Mutating a minibinder against a Methanospirillum DUF123 domain-containing protein

The target was a DUF123 domain-containing protein from Methanospirillum.

Target sequence: MKPGIYVLLLFGEGAVRIGSLGTISFSPGFYSYVGSALGPGGLARVSRHMMVALARDRKPRWHIDYLLMNPGFRLVQVFCAATLERLECPLAQAINLPPIQRFGSSDCSCKGHLFFSPDNPEKVIIAAFDAIRLHPMIKQPTLSRHFPRKEFGNV

Starting minibinder: MYKFSDDDVEVLMALSRLLEIYGYSHGDIYLKEIEKLENKEVKDKFTRLINEGSEKAFREFRDSLYEILWDIT

Predicted starting complex, target first:
């Protein structure tokens, strides 16, 4: 899969232990996580994040995994753009939302990687991608059973 | 688009977890899980790639798996 950058949009609340950061209290609302996928496998990492959120079946590796696996949080949307450039910090800066301190910033000089909004920030996220001249692919992750598309009455 | 039963979806998700644990090793564990697939086309493709056993074949298996998982989520 191609290299790129992404945003994970979560909705949730609650007190969550975030690895060595300790327990963080999350107000009810939307949380935007900015990440990069410039390493091997590229944007396959976004598919991995969707699997963690849907299956909740593995040991957390990153700070975001603690939220993805927490039943108080739901992965609402993913935003992906293919790029070879290191645009994660410009994208994070273009998101004009309150950051969650120390979340996911161990090796980056960005303002943060996780941002809070009481209202759905979809338009803010799209505008941030536009500000860095990228057009994101947008997906609402759900387990799409191929039979259920033809069997709407079964859900 | 592939057609997958609910059981096949669970197998595909389990393969993603196995990739995270074992990486490009322990082909027998992948083959045992792959054998549970009902979708013959995907089952035959994944079986061939794991039996080939090269790093290139494992990368193709990983990429194909995550492309399928992208499409069904």
């Amino acid at each position: 899969m191609k290299p790129g950058i992404y945003v994970l949009l979560l909705f949730g609340e609650g007190a969550v232990r975030i690895g060595s950061l300790g327990t963080i209290s999350f107000s009810p609302g939307f949380y935007s996580y900015v990440g990069s996928a410039l390493g091997p496998g590229g944007l396959a990492r976004v598919s991995r994040h969707m699997m963690v959120a849907l299956a909740r079946d593995r040991k957390p590796r990153w700070h975001i995994d603690y939220l993805l696996m927490n039943p108080g949080f739901r992965l609402v949307q993913v935003f992906c753009a293919a790029t070879l450039e290191r645009l994660e910090c410009p994208l994070a800066q273009a998101i004009n939302l309150p950051p969650i301190q120390r979340f996911g910033s161990s090796d980056c000089s960005c303002k943060g990687h996780l941002f809070f909004s009481p209202d759905n920030p979809e338009k803010v996220i799209i505008a941030a991608f536009d500000a860095i001249r990228l057009h994101p692919m947008i997906k609402q992750p759900t387990l799409s059973r191929h039979f259920p598309r033809k069997e709407f009455g079964n859900v | 688009m592939y057609k997958f039963s609910d059981d096949d979806v669970e197998v595909l998700m389990a393969l993603s977890r196995l990739l995270e644990i074992y990486g490009y090793s322990h082909g027998d564990i992948y083959l045992k899980e792959i054998e549970k697939l009902e979708n013959k086309e995907v089952k035959d493709k994944f079986t061939r790639l794991i039996n080939e056993g090269s790093e290139k074949a494992f990368r193709e298996f990983r990429d194909s798996l995550y492309e399928i998982l992208w499409d069904i989520t």

All structures and binding effects described here were computed, and none was measured in an experiment.

The first variant combined two binder mutations, Phe4 to Ser and Glu67 to Ile. Phe4, in the N-terminal loop, had no stable contact with the target, while Glu67, in helix 4, grazed the target's Met1. Predicted affinity fell. The variant could not be placed reliably on the target, and with two simultaneous changes, neither could be singled out as the cause. The starting design remained the parent.

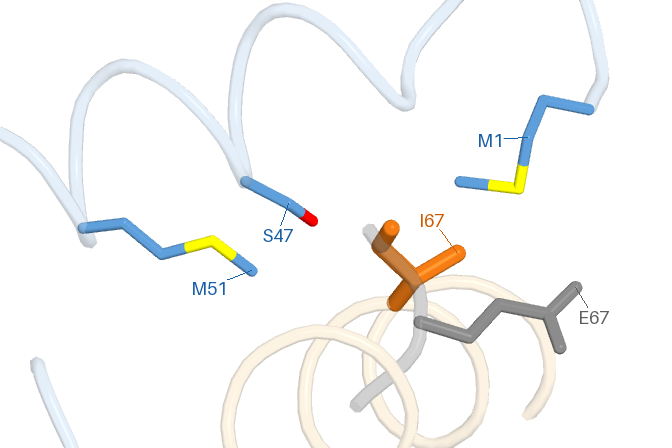
Glu67 to Ile near target Met1, Ser47 and Met51, with the old side chain in gray, the new one in orange and target residues in blue. Here and below, any dashes link polar atoms that lie close in one sampled model; the text counts only contacts that most of the models share.

Next came Arg62 to Tyr in helix 4, where the arginine had only brushed the target's Gly41. This was predicted to boost binding greatly, and the variant became the parent. Tyr62 rested against target Ala44. Elsewhere, binder Trp70 gained packing and a backbone hydrogen bond with target Ser47, while binder Asp6 lost its packing and salt bridge with target Arg145. An aromatic ring probably covered the small glycine and alanine residues of this patch better than a flexible, charged side chain did.

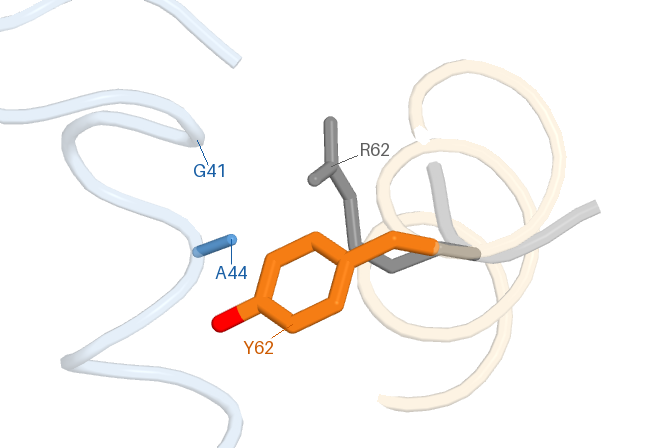
Arg62 to Tyr beside target Gly41 and Ala44.

Asn39 to Gln added one methylene to a binder loop residue that had no lasting contact with the target. The variant was predicted to bind far more weakly and was dropped. No dependable binding mode emerged, and the contacts did not explain why such a conservative change cost so much.

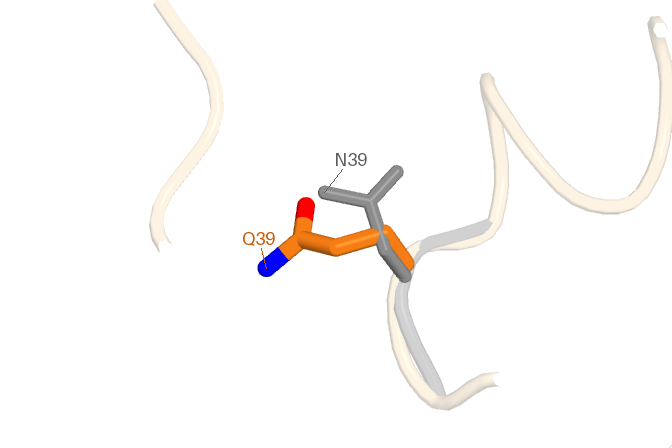
Asn39 to Gln, overlaid on the parent's pose, with no target residue close enough to show.

Glu67 to Trp put a large aromatic group in helix 4, where the parent's glutamate lay against target Met1. Predicted affinity fell sharply, and the binder's position became uncertain. Tryptophan often packs well with methionine, but this spot may have lacked the room for it or favored a charged side chain.

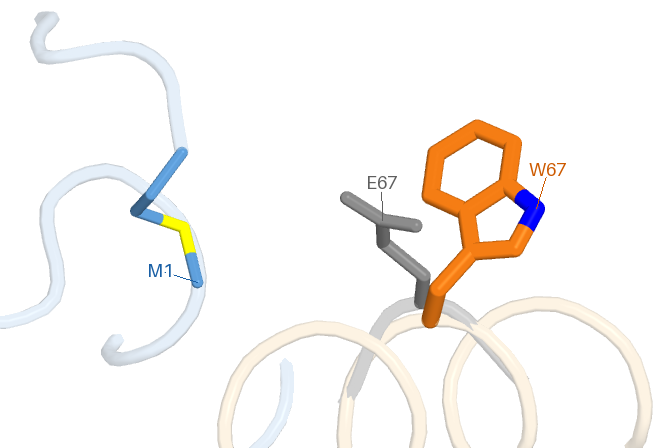
Glu67 to Trp next to target Met1.

Phe4 to Tyr added a hydroxyl to the ring in the binder's N-terminal loop, which in this parent made glancing contact with target His146. The mutation was predicted to diminish binding. Tyr4 had no steady partner. Binder Arg17 traded its hydrogen bond to the backbone of target Asp57 for a salt bridge with that residue, and binder Met13 and Tyr62 picked up contacts with target Met51 and Gly41, respectively. These shifts gave no clear reason for the loss, and showed that new contacts need not mean a better design.

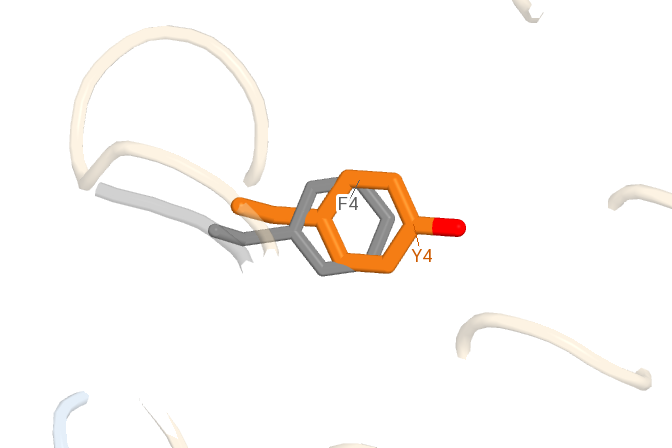
Phe4 to Tyr, with no target residue near enough to draw.

Two helix 4 mutations followed together, Glu67 to Pro and Ile72 to Ala. Glu67 touched target Met1, whereas Ile72 had no consistent target contact. The pair was predicted to weaken binding severely, and no reliable complex was obtained. Proline lacks the backbone NH that a helix uses for hydrogen bonding, so it may have distorted helix 4, although the loss of bulk at position 72 could also have mattered.

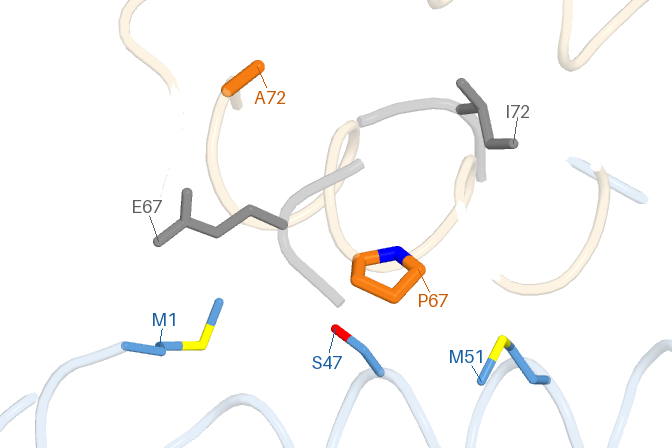
Glu67 to Pro and Ile72 to Ala, with target Met1, Ser47 and Met51.

In helix 1, Ser16 to Gln replaced a small residue that hydrogen-bonded to target Arg58, including through the backbone. Predicted affinity fell a long way, leaving no trustworthy pose. Glutamine can also form hydrogen bonds, but it may have been too long for a place where the two chains came so close.

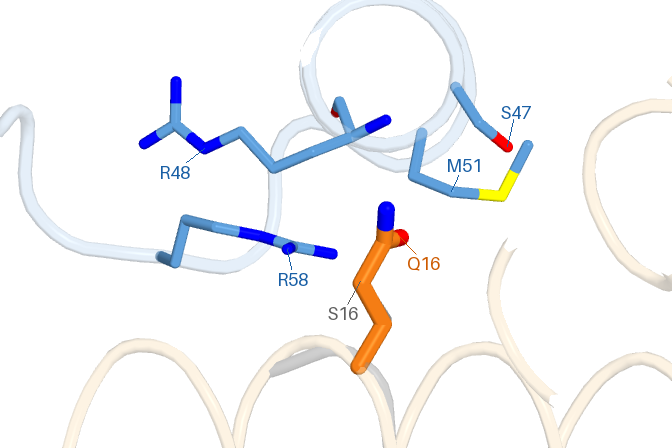
Ser16 to Gln, overlaid on the parent's pose, with target Ser47, Arg48, Met51 and Arg58.

The next variant paired Glu10 to Trp in helix 1 with Ile72 to Tyr in helix 4. Glu10 just reached target Pro148, and Ile72 had no regular partner on the target. Much weaker binding was predicted, without a well-defined arrangement of the two proteins. Either ring might have crowded its surroundings, but their effects could not be separated.

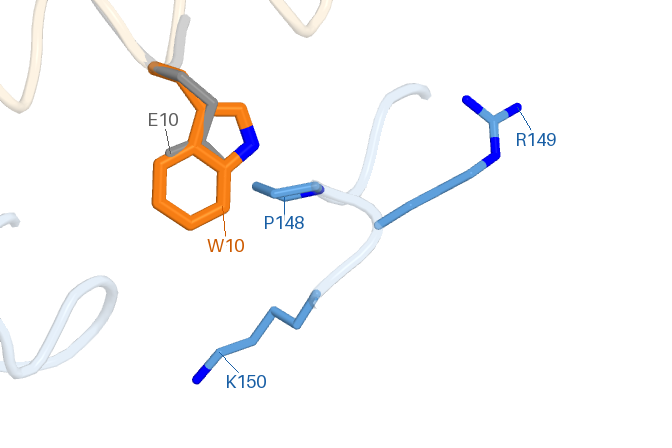
Glu10 to Trp, overlaid on the parent's pose, near target Pro148, Arg149 and Lys150.

Glu20 to Asp shortened an acidic side chain in helix 1 that formed a salt bridge with target Arg48 and leaned on target Arg58. Predicted affinity rose, and Asp20 joined Tyr62 in the new parent. The aspartate formed salt bridges with target Arg48, Arg58 and Arg61, and packed against Arg58 and Arg61. Binder Tyr62 also gained contact with target Gly41, and binder Thr73 with target Met50 and Pro141. The shorter side chain seemed to hold the same negative charge in a better position within this arginine cluster.

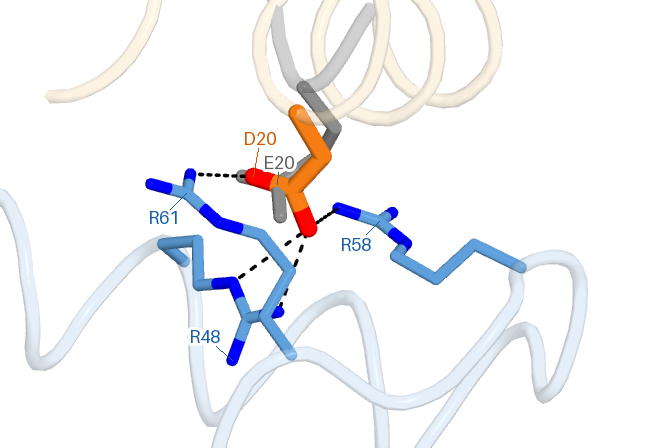
Glu20 to Asp among target Arg48, Arg58 and Arg61.

Arg17 to Phe was then tried with Asp20 to Glu, both in helix 1. Arg17 lay along target Asp57 and Arg58, and Asp20 engaged the arginine cluster. Together they were predicted to diminish binding greatly, and the binder had no convincing placement. Glu20 had been less favorable than Asp but still compatible with a defined complex, so suspicion fell mainly on Phe17, a nonpolar ring facing a charged loop.

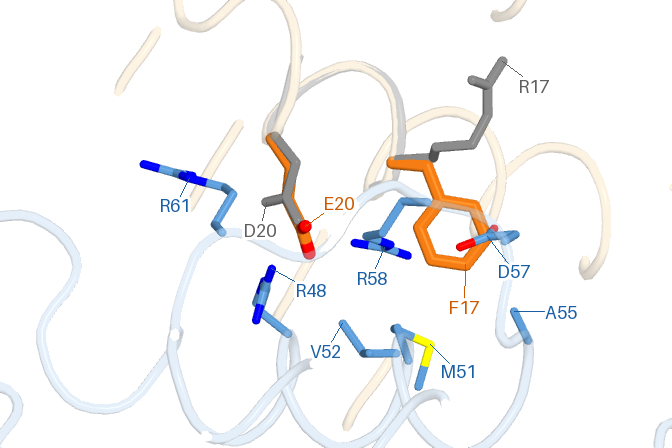
Arg17 to Phe and Asp20 to Glu, overlaid on the parent's pose, with target residues including Arg48, Asp57, Arg58 and Arg61.

Another double variant carried Phe4 to Met and Trp70 to Gln. Phe4 now skimmed target Phe147. Trp70, in helix 4, sat among target Val46, Met50, Val78, Cys80, Met137 and Lys139, with a backbone hydrogen bond to Lys139. Predicted affinity fell steeply, and the pose was unresolved. Putting a polar amide in that mostly hydrophobic pocket was the likelier cause, although this variant did not isolate it.

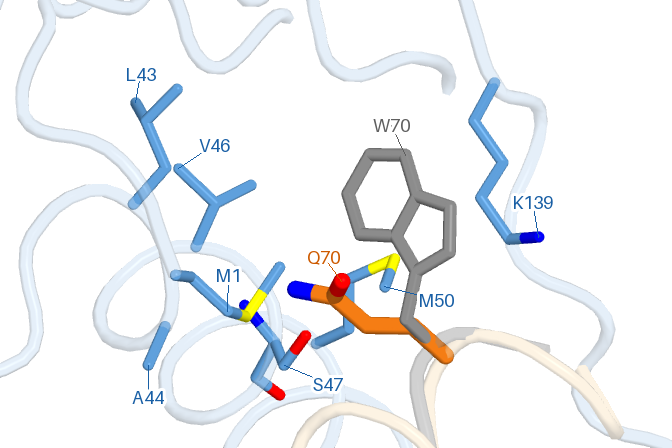
Trp70 to Gln, overlaid on the parent's pose, with target residues including Val46, Met50 and Lys139.

Trp70 to Glu changed only the residue occupying that pocket. This variant was predicted to bind much more weakly, again with no reliable docking position. The mutation removed the broad indole surface and presumably added the cost of burying a charge among valines, methionines and a cysteine, which the nearby target Lys139 apparently could not offset.

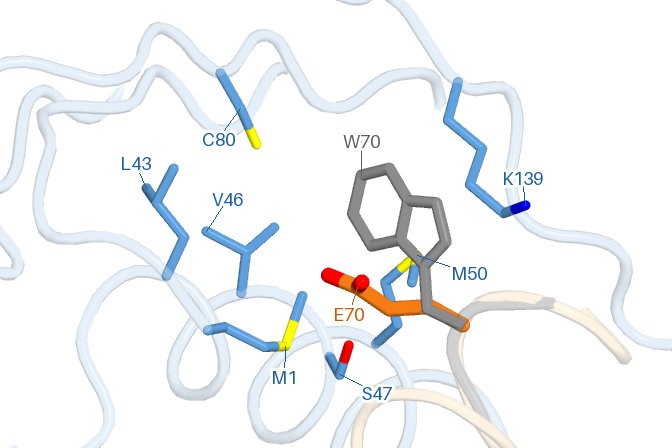
Trp70 to Glu, overlaid on the parent's pose, with target residues including Val46, Met50, Cys80 and Lys139.

Trp70 to Tyr offered the same pocket a different aromatic ring. Predicted affinity fell, though less than with glutamate. Tyr70 packed against target Met1, Met50 and Lys139 and kept the backbone hydrogen bond, but no longer reached target Val46, Val78, Cys80 or Met137. Binder Asp6 regained its salt bridge with target Arg145, and binder Tyr62 lost contact with target Gly41. Tyrosine appeared to be only a partial substitute, too small to fill the pocket as tryptophan had.

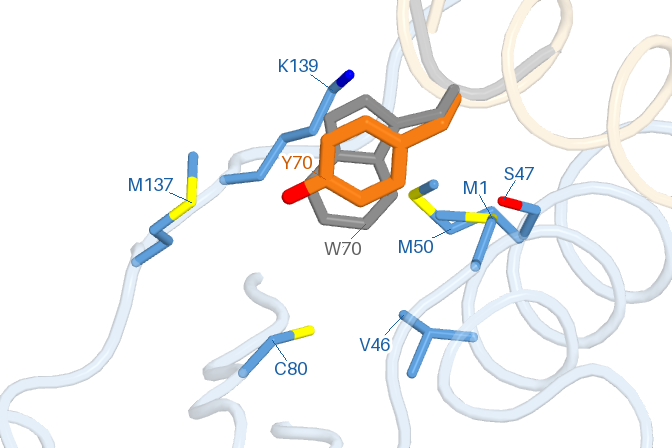
Trp70 to Tyr with target Met1, Val46, Ser47, Met50, Cys80, Met137 and Lys139.

Arg17 to Glu reversed the charge of the helix 1 residue lying along target Asp57 and Arg58. The result was a large fall in predicted affinity and an uncertain binding mode. An acid might seem a good match for an arginine-rich surface, but here it may have been repelled by Asp57. Like phenylalanine, it also lacked arginine's combination of reach and hydrogen bond donors.

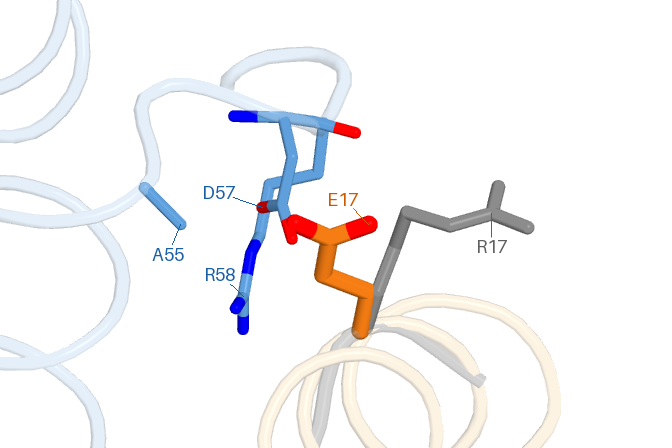
Arg17 to Glu, overlaid on the parent's pose, near target Ala55, Asp57 and Arg58.

Back in helix 4, Tyr66 to Thr replaced a residue that spanned target Ala44, Ser47 and Arg48 and made a backbone hydrogen bond with Ser47. It was predicted to diminish binding substantially, and the complex could not be modelled with confidence. Threonine was probably too short to cover this stretch of target helix, and its branched side chain is also less favorable within a helix.

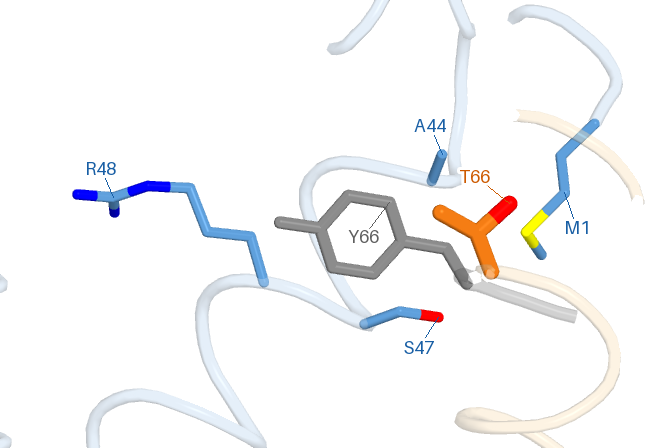
Tyr66 to Thr facing target Met1, Ala44, Ser47 and Arg48.

Asp20 to Trp exchanged the helix 1 acid that paired with target Arg48, Arg58 and Arg61 for an aromatic residue. Far weaker binding was predicted, with no clear pose. Although tryptophan can stack against arginine, this position seemed to need a compact negative charge, consistent with aspartate having also outperformed glutamate.

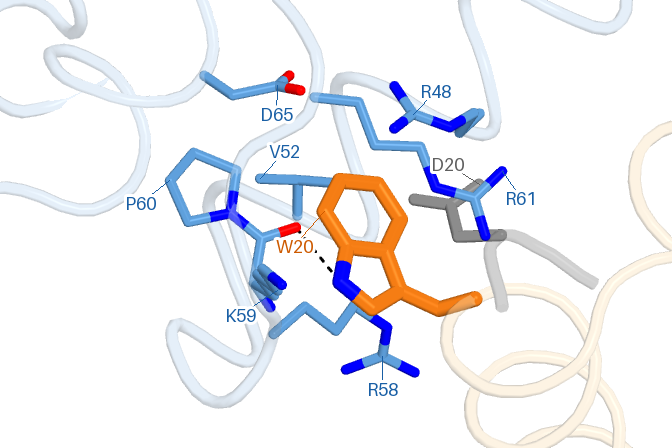
Asp20 to Trp with target residues including Arg48, Arg58 and Arg61.

Val11 to Thr in helix 1 came together with Tyr30 to Phe in helix 2. Neither original residue had a persistent contact with the target. The variant was predicted to bind more tightly and became the parent. The new residues made no steady target contacts either. Binder Asp63 lost a hydrogen bond to the backbone of target Met1, and binder Thr73 lost its packing with target Met50 and Pro141. The contacts therefore did not explain the gain. An effect on the binder's own fold was possible, but neither mutation could be credited alone.

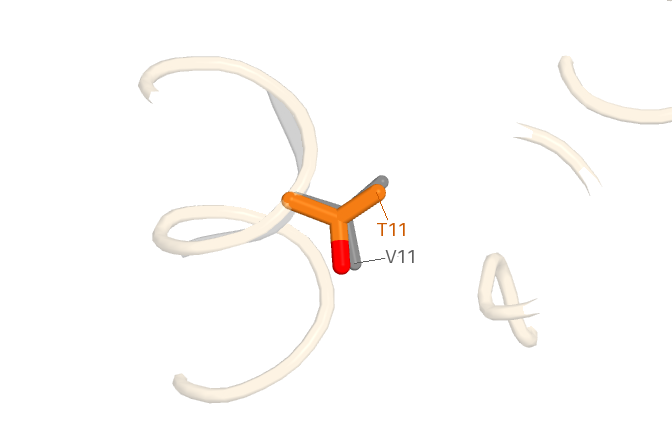
Val11 to Thr, with no target residue within drawing range.

Gly23 to Asp added a charged side chain in the loop after helix 1, at a position with no stable target contact. Predicted affinity fell. Asp23 did not engage the target either, but contacts shifted elsewhere. Binder Met13 and Ser16 lost their packing with target Leu54 and Met51, respectively, and binder Arg17 swapped its hydrogen bond to the backbone of target Asp57 for a salt bridge. Binder Val9 reached target Arg145, and binder Asp63 recovered its hydrogen bond to target Met1. Glycine may have allowed a loop shape that seated helix 1 better.

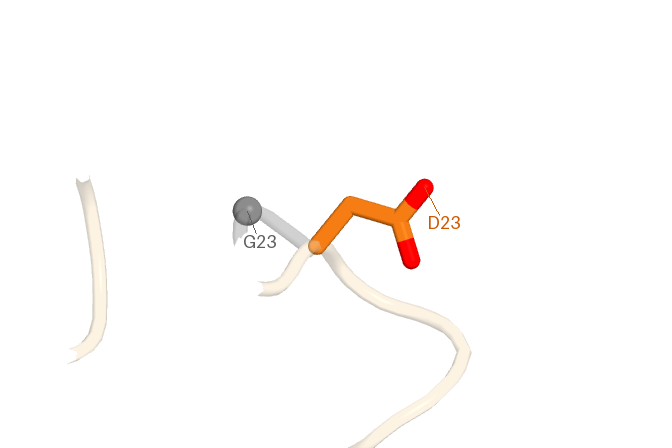
Gly23 to Asp, with no target residue close enough to appear.

The best design overall was the variant carrying Val11 to Thr, Glu20 to Asp, Tyr30 to Phe and Arg62 to Tyr. It was predicted to bind far more tightly than the starting design, and its interface was modelled with confidence.

Final sequence: MYKFSDDDVETLMALSRLLDIYGYSHGDIFLKEIEKLENKEVKDKFTRLINEGSEKAFREFYDSLYEILWDIT

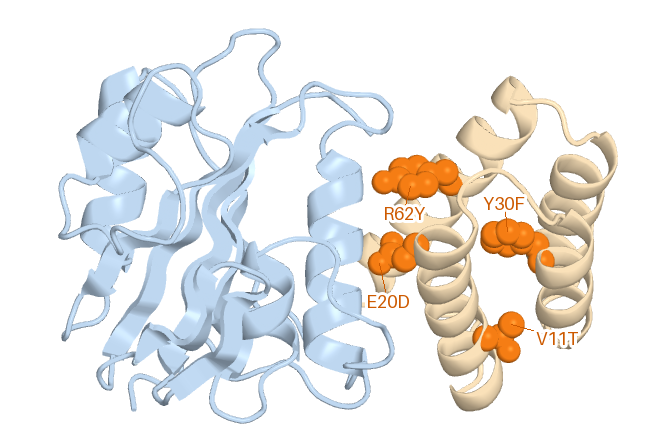
The whole final complex, with the target in pale blue, the binder in pale orange and the side chains that differ from the start as orange spheres.

Against this target, the predictions favored an aromatic face on binder helix 4. Position 70 did best with tryptophan, which filled the pocket formed by target Met1, Val46, Met50, Val78, Cys80, Met137 and Lys139. Binder Tyr66 covered target Ala44, Ser47 and Arg48, and Tyr62, the source of the largest predicted gain, extended that coverage over target Gly41 and Ala44. Binder Met13, Leu69 and Thr73 gathered around target Met51, with Thr73 also making a backbone hydrogen bond to target Thr142, though these positions were never varied.

On helix 1, the predictions favored closely fitted polar residues: a small serine at 16 to hydrogen-bond with target Arg58, arginine at 17 along target Asp57 and Arg58, and a short acid at 20. In the final model, Asp20 kept its salt bridges to target Arg48 and Arg58, though not to Arg61. Away from the interface, the favored choices were Thr11 and Phe30 as a pair, with Gly23 and Asn39 left unchanged.

The predictions disfavored smaller or more polar residues at binder position 70, threonine at 66, a longer side chain at 16, an acid at 17 and bulk at 20. Every variant that replaced binder Phe4 or Glu67 was also predicted to bind more weakly, although several of those carried a second mutation.